# A nanobody against an Mth938 domain-containing protein

The surface this nanobody covers is a patch of loops, short strands and helix ends on an Mth938 domain-containing protein from Hippocampus comes. All structures and effects on binding described here are inferred by computation, not observed.

Target sequence: MSSPEIVSLSWGRMAVKGAPSPYKDCKVWPGGSRAWDWRETGTEHRPGVQVADVQEVLDKGVDLLLIGRGMNMALQVPPSTVERVTATGVQVRVLQTEAAVAEYNRLARGGANVGGVFHSTC

Starting nanobody: QVQLQESGGGLVQPGGSLRLSCAASGFALRLYRMRWYRQAPGEEREFVAFIDASSSTINYADSVKGRFTISRDNGKNTLYLQMNSLKPEDTAVYFCVAPDDAFRSSWGQGTQVTVSS

Backbone model:
């Protein structure tokens, strides 16, 4: 299964190819996407992204995880979260969300086994 | 062309052991990090074990630590998963996974492991 393209990004809105409606924040993986709802894990901007926020994407067996940490980079990504992900053999790139989406799309178009979680506001 | 073929699955009683093999062709296994994943019926895939290219970093899912051992034999171009003290919750199809330079994973077809009394 291929990683779906993120077809548009604006403040608070992300459209993913094949998704029936746009998201505010999203998770994407080869063959699918869904809303990234911080209430499921209790995530806040600080201390930031938890392993629980990315586990669903990791369970798809991706080689590379992109984390979009916000349009203004307000979402923290603790080094401990990155270390827990890389311990499973998955590479991580943490970027401002526009840059993360651009890199994700470039890799997805190239057929990479890539997934991500993206925060489209602050 | 990268190809992976898992074998060694089967039916085993609780507490039993199995050794899974993943024969690689089309690439030199020694150059790549390798992973095992499993998928139980109706469940998402689950990370099992990781070994880096040098075999110096090895990690396991918490659910299998102390019972499973990942290893490789570079002379045979084969990855292994030794599974001891098997439990019914280990029942799944097991896959080996190899990345390539463009972050495209190659997956085997899987081998079924069934643990039942």

Numbering runs sequentially along each chain and follows no antibody scheme. At the start, the binder's Arg35 forms a salt bridge with target Asp63, its CDR2 loop lies against target Ala87 to Gly89, and its CDR3 loop reaches target Leu64, Gln91 and Asn113.

Each candidate is compared with the reference, the best design so far. Substitutions are always in the binder, and target residues are identified as such.

## CDR3 and its neighbours

The first candidate combines Thr57 to Ile with Ala102 to Glu, and its predicted affinity falls. Thr57 in CDR2 has no steady contact, and Ala102 in CDR3 only grazes target Ala112. The candidate has no reliable pose, so contacts cannot explain the loss.

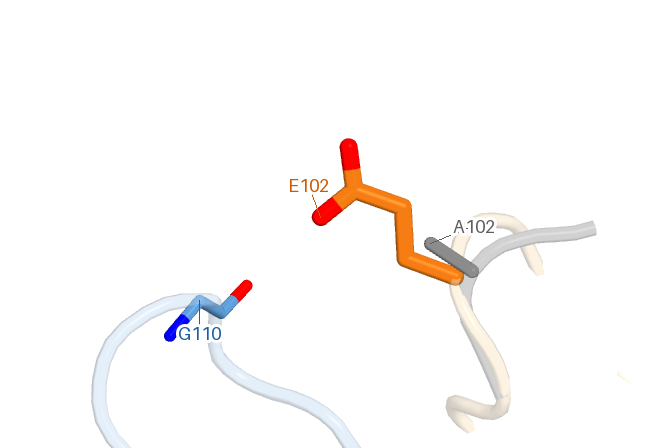
Ala102 to Glu near target Gly110, with the old side chain gray, the new one orange and target residues blue. Here and below, any dashes link polar atoms that lie close in one sampled model; the text follows the consensus of the predictions, so the two can differ.

Predicted binding, given Leu29 to Phe, Pro99 to Thr and Phe103 to Tyr, drops. Leu29 in CDR1 and Pro99 in CDR3 make little or no contact, whereas Phe103 rests on target Asp63, Leu64 and Gln91 and shares a backbone hydrogen bond with target Asn113. With the new pose uncertain, the cause is unclear, and the starting design remains the reference.

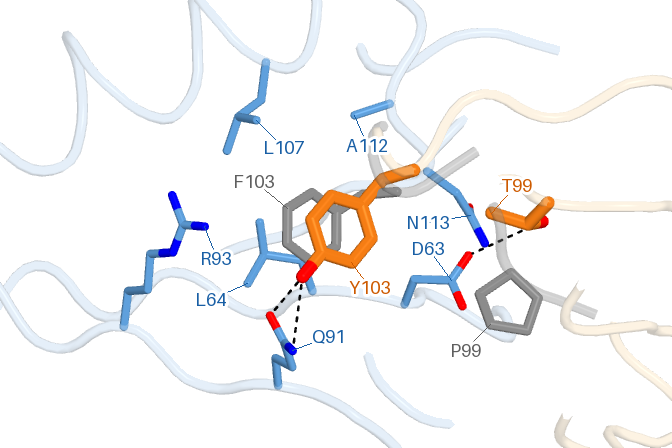
Phe103 to Tyr and Pro99 to Thr, with target Asp63, Leu64 and Gln91.

For Pro99 to Asn, Asp100 to Gly and Phe103 to Tyr, predicted binding is up. Asn99 hydrogen-bonds to target Asp63, which proline's side chain cannot do, and Tyr103 keeps the old ring's contacts while adding target Leu107. Removing Asp100 may also ease repulsion near that acidic target residue. Although Arg35 loses its salt bridge, all three substitutions carry forward, with the credit undivided.

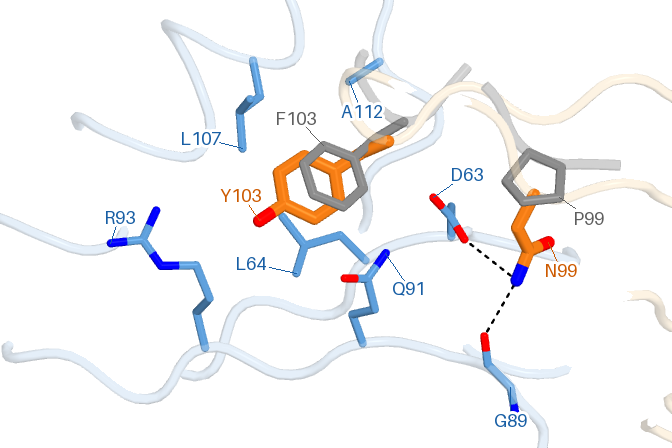
Phe103 to Tyr and Pro99 to Asn, with target Asp63, Leu64, Gln91 and Leu107.

The next candidate takes Asn59 to Leu, Tyr103 to Asn and Arg104 to Ser, and its modelled affinity falls sharply. In the reference, Asn59 of CDR2 and Arg104 of CDR3 hydrogen-bond to the target backbone at Ala87 and Gly110, respectively. Changing both while removing the ring at 103 plausibly strips away too much, and no dependable pose emerges.

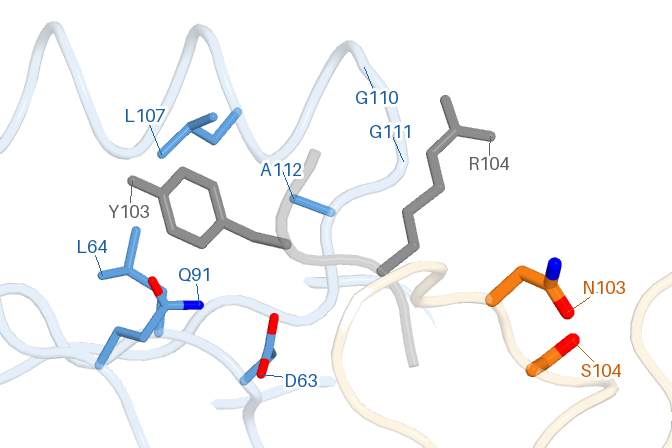
Tyr103 to Asn and Arg104 to Ser on the reference pose, with target Leu64, Gln91 and Gly110.

Given Thr57 to Ile, Asn99 to Thr and Ala102 to Glu, predicted binding rises. The pose shifts: Ile57 now lies against target Thr88 and Gly89, Glu102 forms a salt bridge with target Arg106, and Thr99 keeps the hydrogen bond to target Asp63. Arg35 regains its salt bridge, and framework Glu44 no longer sits near the like charge of target Glu56.

This candidate becomes the reference. The same Ile57 and Glu102 pair scored no gain in the starting design, so its value probably depends on the surrounding CDR3 sequence.

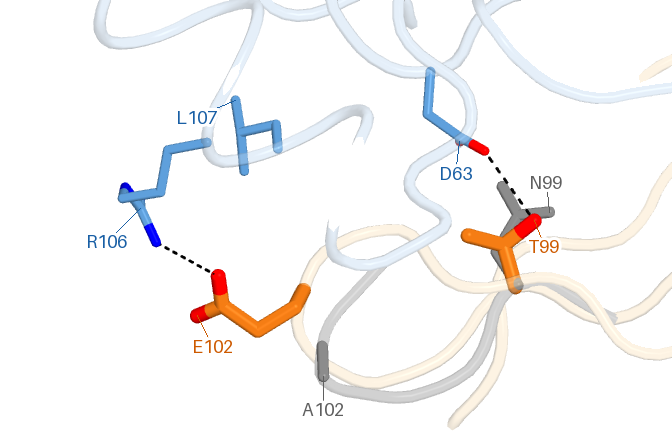
Asn99 to Thr and Ala102 to Glu, with the old binder laid onto the new pose beside target Asp63 and Arg106.

## The CDR1 side of the interface

With Arg35 to Asn, Ile57 to Thr and Arg104 to Lys, predicted binding is far down. Arg35 both pairs with target Asp63 and hydrogen-bonds to the target backbone at Gly61 and Val62. Short, neutral asparagine cannot supply that salt bridge. The pose is unresolved, however, and the changes at 57 and 104 may share the blame.

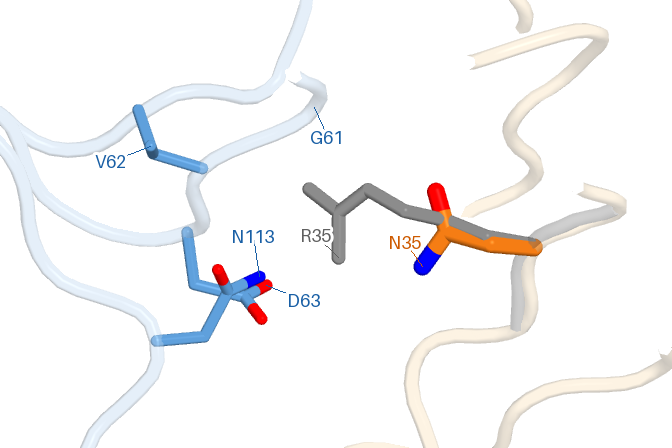
Arg35 to Asn on the reference pose, with target Gly61, Val62 and Asp63.

Arg33 to Phe, Arg35 to Gln and Ile57 to Thr modify the binder next, and its expected affinity falls steeply. In the reference, Arg33 also pairs with target Asp63 and hydrogen-bonds to the backbone of target Gly89. The candidate thus removes both positive partners of one carboxylate, a likely reason that it finds no clear pose.

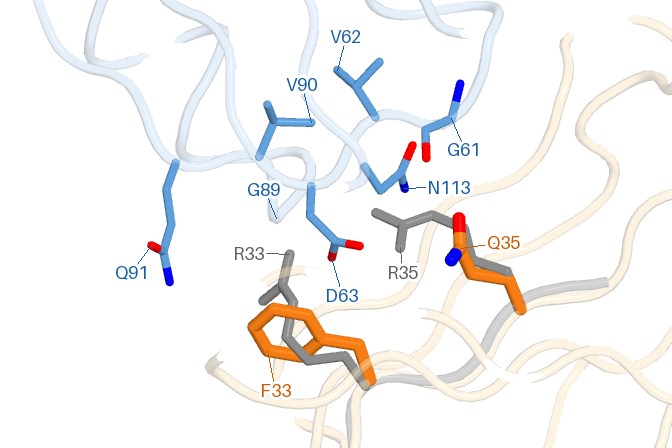
Arg35 to Gln and Arg33 to Phe on the reference pose, with target Asp63 and Gly89.

Predicted binding, given Arg33 to Lys, Arg35 to Leu and Glu102 to Phe, drops heavily. Lysine preserves the charge at 33, but leucine and phenylalanine cannot replace the salt bridges to target Asp63 and Arg106. Nonpolar side chains may suit these charged sites poorly. The pose is uncertain, and the reference stands.

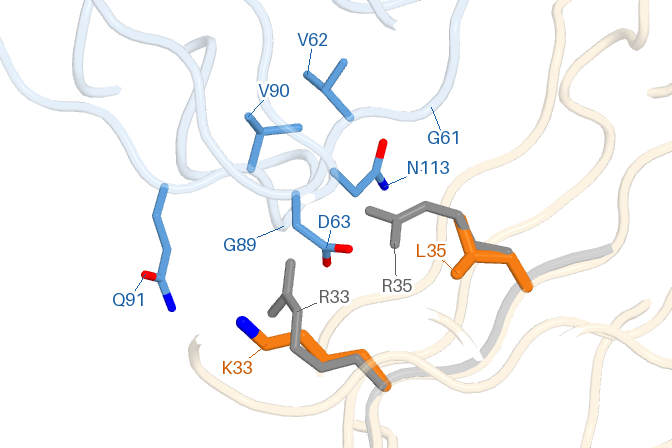
Arg35 to Leu and Arg33 to Lys on the reference pose, with target Val62, Asp63 and Gly89.

## The ring at 103 and the surrounding loops

For Tyr103 to Val alone, predicted binding is far lower. The tyrosine spreads across target Asp63, Leu64, Gln91 and Ala112 and hydrogen-bonds to that glutamine. Valine yields no trustworthy pose, probably because its short, branched side chain cannot cover this surface.

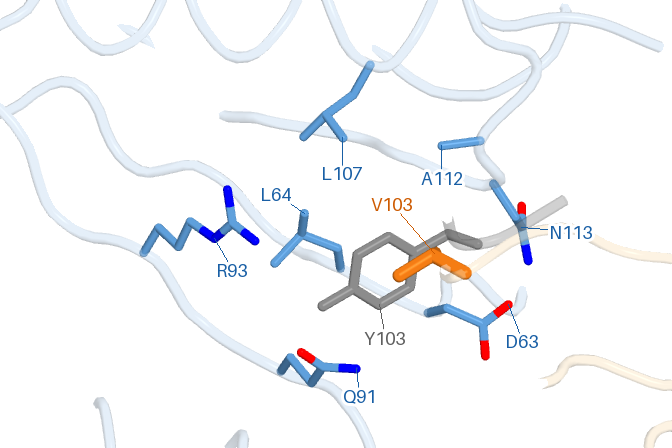
Tyr103 to Val, with target Asp63, Leu64, Gln91 and Ala112.

When Leu29 to Phe is the only substitution, predicted affinity rises. Neither side chain makes steady contact with the target, so the contacts do not explain the gain, though an effect on the shape of CDR1 is conceivable. Phe29 joins the reference.

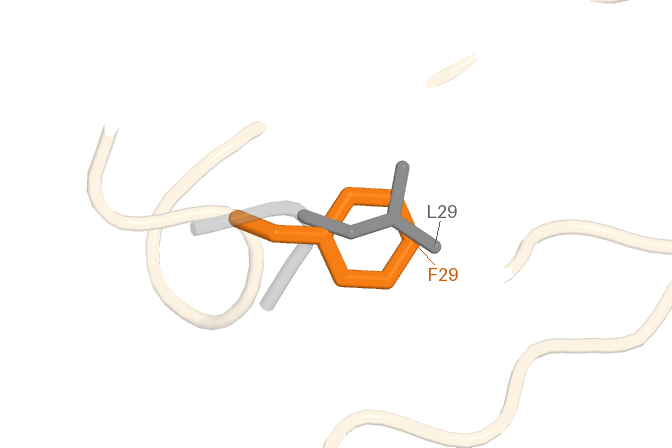
Leu29 to Phe, with no target residue close enough to be drawn.

Given Phe50 to Trp, Glu102 to Met and Ser105 to Val, modelled binding drops a long way. Phe50 in CDR2 lies against target Gly89, and Ser105 in CDR3 only brushes target Gly111 and Asn113. No reliable pose results. Crowding by the larger ring and loss of the Glu102 salt bridge are both possible causes.

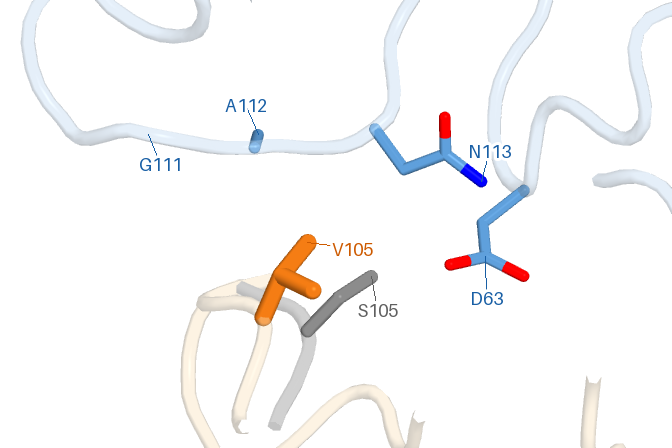
Ser105 to Val, with target Gly111, Ala112 and Asn113.

For Arg33 to Phe, Ile57 to Val and Thr99 to Lys, predicted binding is sharply down. Arg33 and Thr99 both engage target Asp63, and Ile57 touches target Thr88. Lysine might seem a good partner for an aspartate, but it may be too long for the space threonine occupies. Without a settled pose, the three effects cannot be separated.

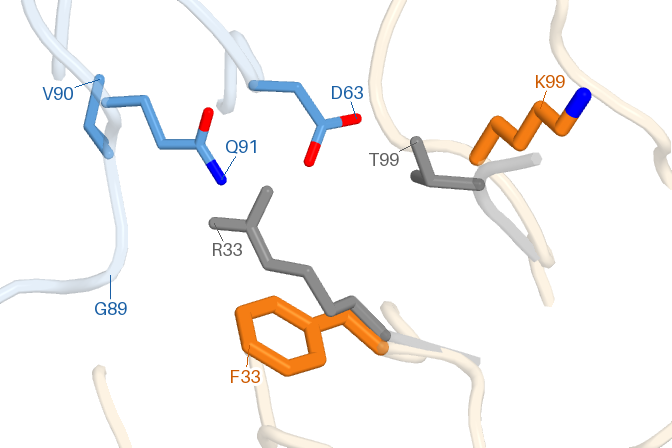
Arg33 to Phe and Thr99 to Lys on the reference pose, with target Asp63 and Gly89.

Phe50 to Leu and Ile57 to Gly alter CDR2, and the binder's predicted affinity falls greatly. The original side chains cover target Gly89 and Thr88, respectively. Shrinking both probably leaves that stretch poorly packed, although the candidate's placement is uncertain.

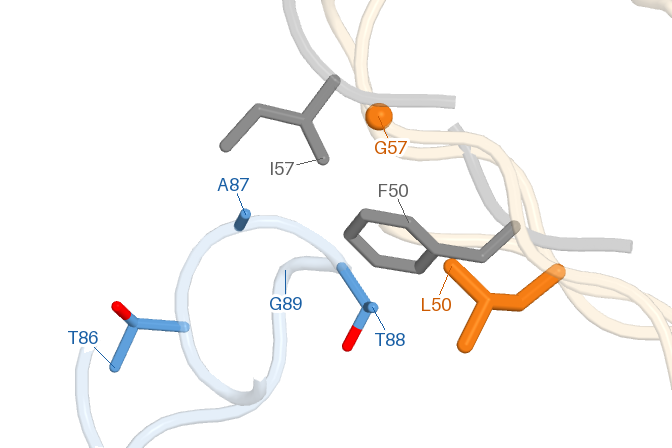
Ile57 to Gly and Phe50 to Leu, with target Thr88 and Gly89.

Expected binding, given Tyr103 to His alone, drops steeply, and no convincing pose is found. Histidine is aromatic, but its ring is smaller and more polar. Together with the valine result, this suggests that the surface around target Leu64 needs a broad, largely nonpolar ring.

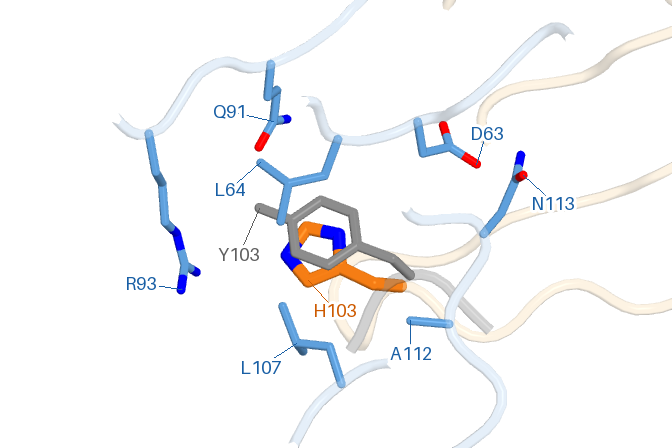
Tyr103 to His on the reference pose, with target Leu64, Gln91 and Ala112.

With Arg33 to Tyr, Arg35 to Thr and Ile57 to Leu, predicted binding is much lower. Both replacements in CDR1 can donate hydrogen bonds, but neither offers target Asp63 a positive charge. The pose is again undetermined, and the effect of leucine near target Thr88 is unknown. The design that introduced Phe29 remains the reference.

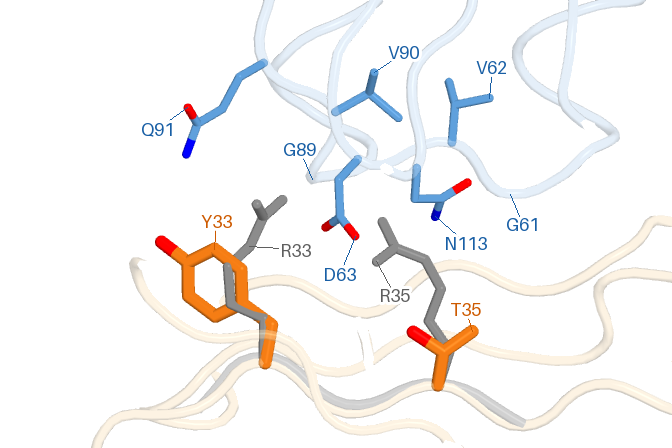
Arg33 to Tyr and Arg35 to Thr on the reference pose, with target Val62, Asp63 and Gly89.

## Around the target's Asp63

The binder next receives Arg35 to Lys and Tyr103 to Phe, and its predicted affinity rises. Lys35 keeps the salt bridge to target Asp63 but gives up arginine's hydrogen bonds to the target backbone. Phe103 retains the ring packing and the backbone bond to target Asn113, losing the hydrogen bond to target Gln91. These losses do not explain the gain, but they suggest that charge and ring are the essential features. Both substitutions carry forward.

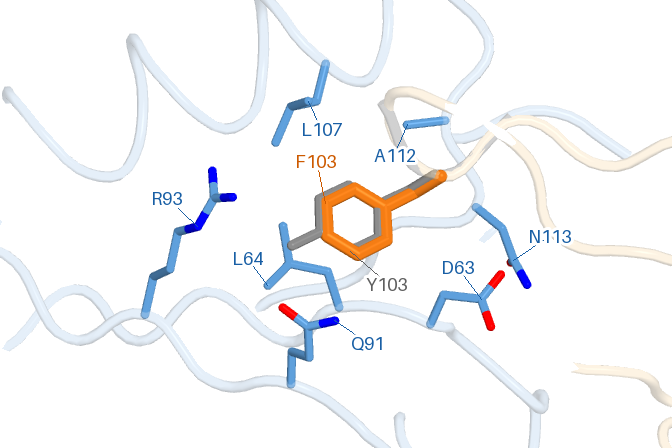
Tyr103 to Phe, with target Asp63, Leu64, Gln91 and Asn113.

Given Lys35 to Arg alone, predicted binding drops. Arginine keeps the salt bridge and restores the backbone hydrogen bonds to target Gly61 and Val62, so the contacts do not account for the result. The comparison does isolate a preference for lysine in this background, and Lys35 stays.

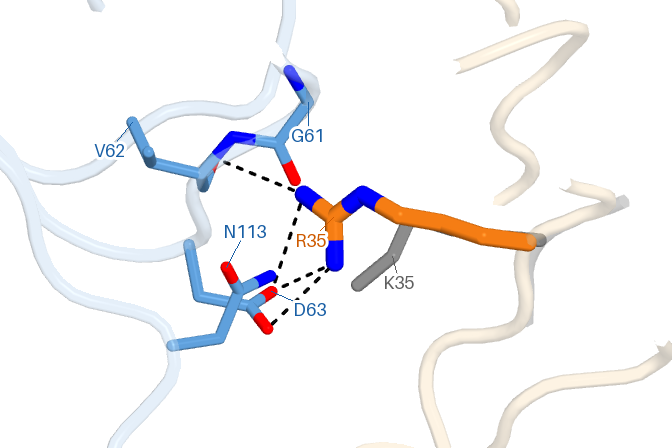
Lys35 to Arg, with target Gly61, Val62 and Asp63.

## The interface as a whole

The best design is the candidate that pairs Lys35 with Phe103. It also differs from the start at Phe29, Ile57, Thr99, Gly100 and Glu102. Its interface is modelled with confidence, and its predicted binding is far better than the starting design's.

Final nanobody: QVQLQESGGGLVQPGGSLRLSCAASGFAFRLYRMKWYRQAPGEEREFVAFIDASSSIINYADSVKGRFTISRDNGKNTLYLQMNSLKPEDTAVYFCVATGDEFRSSWGQGTQVTVSS

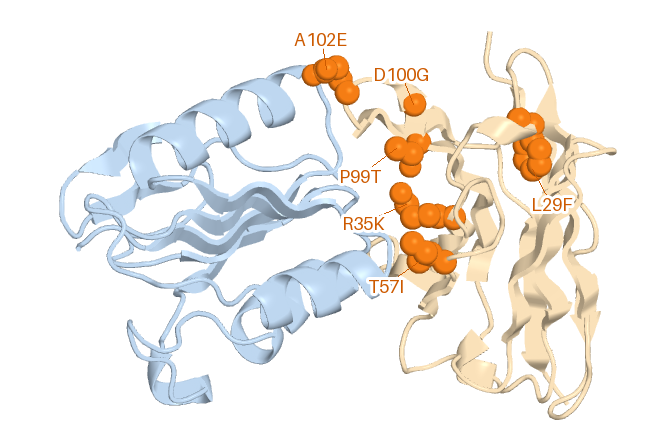
The final complex, with the target pale blue, the binder pale orange and side chains that differ from the start as orange spheres.

The predictions favor a binder that surrounds target Asp63 with positive charges at 33 and 35, preferably lysine at 35, and a small hydrogen-bonding side chain at 99. They favor a six-membered aromatic ring at 103 over target Leu64 and Gln91, and, with the remodelled CDR3, glutamate at 102 opposite target Arg106. Phe50 and Ile57 provide nonpolar cover for target Gly89 and Thr88, while Phe29 helps without steady contact.

The clearest substitutions to avoid are valine and histidine at 103. The predictions also disfavor neutral residues at 33 or 35, nonpolar ones at 102 and a trimmed CDR2 surface, although that evidence comes only from combined substitutions.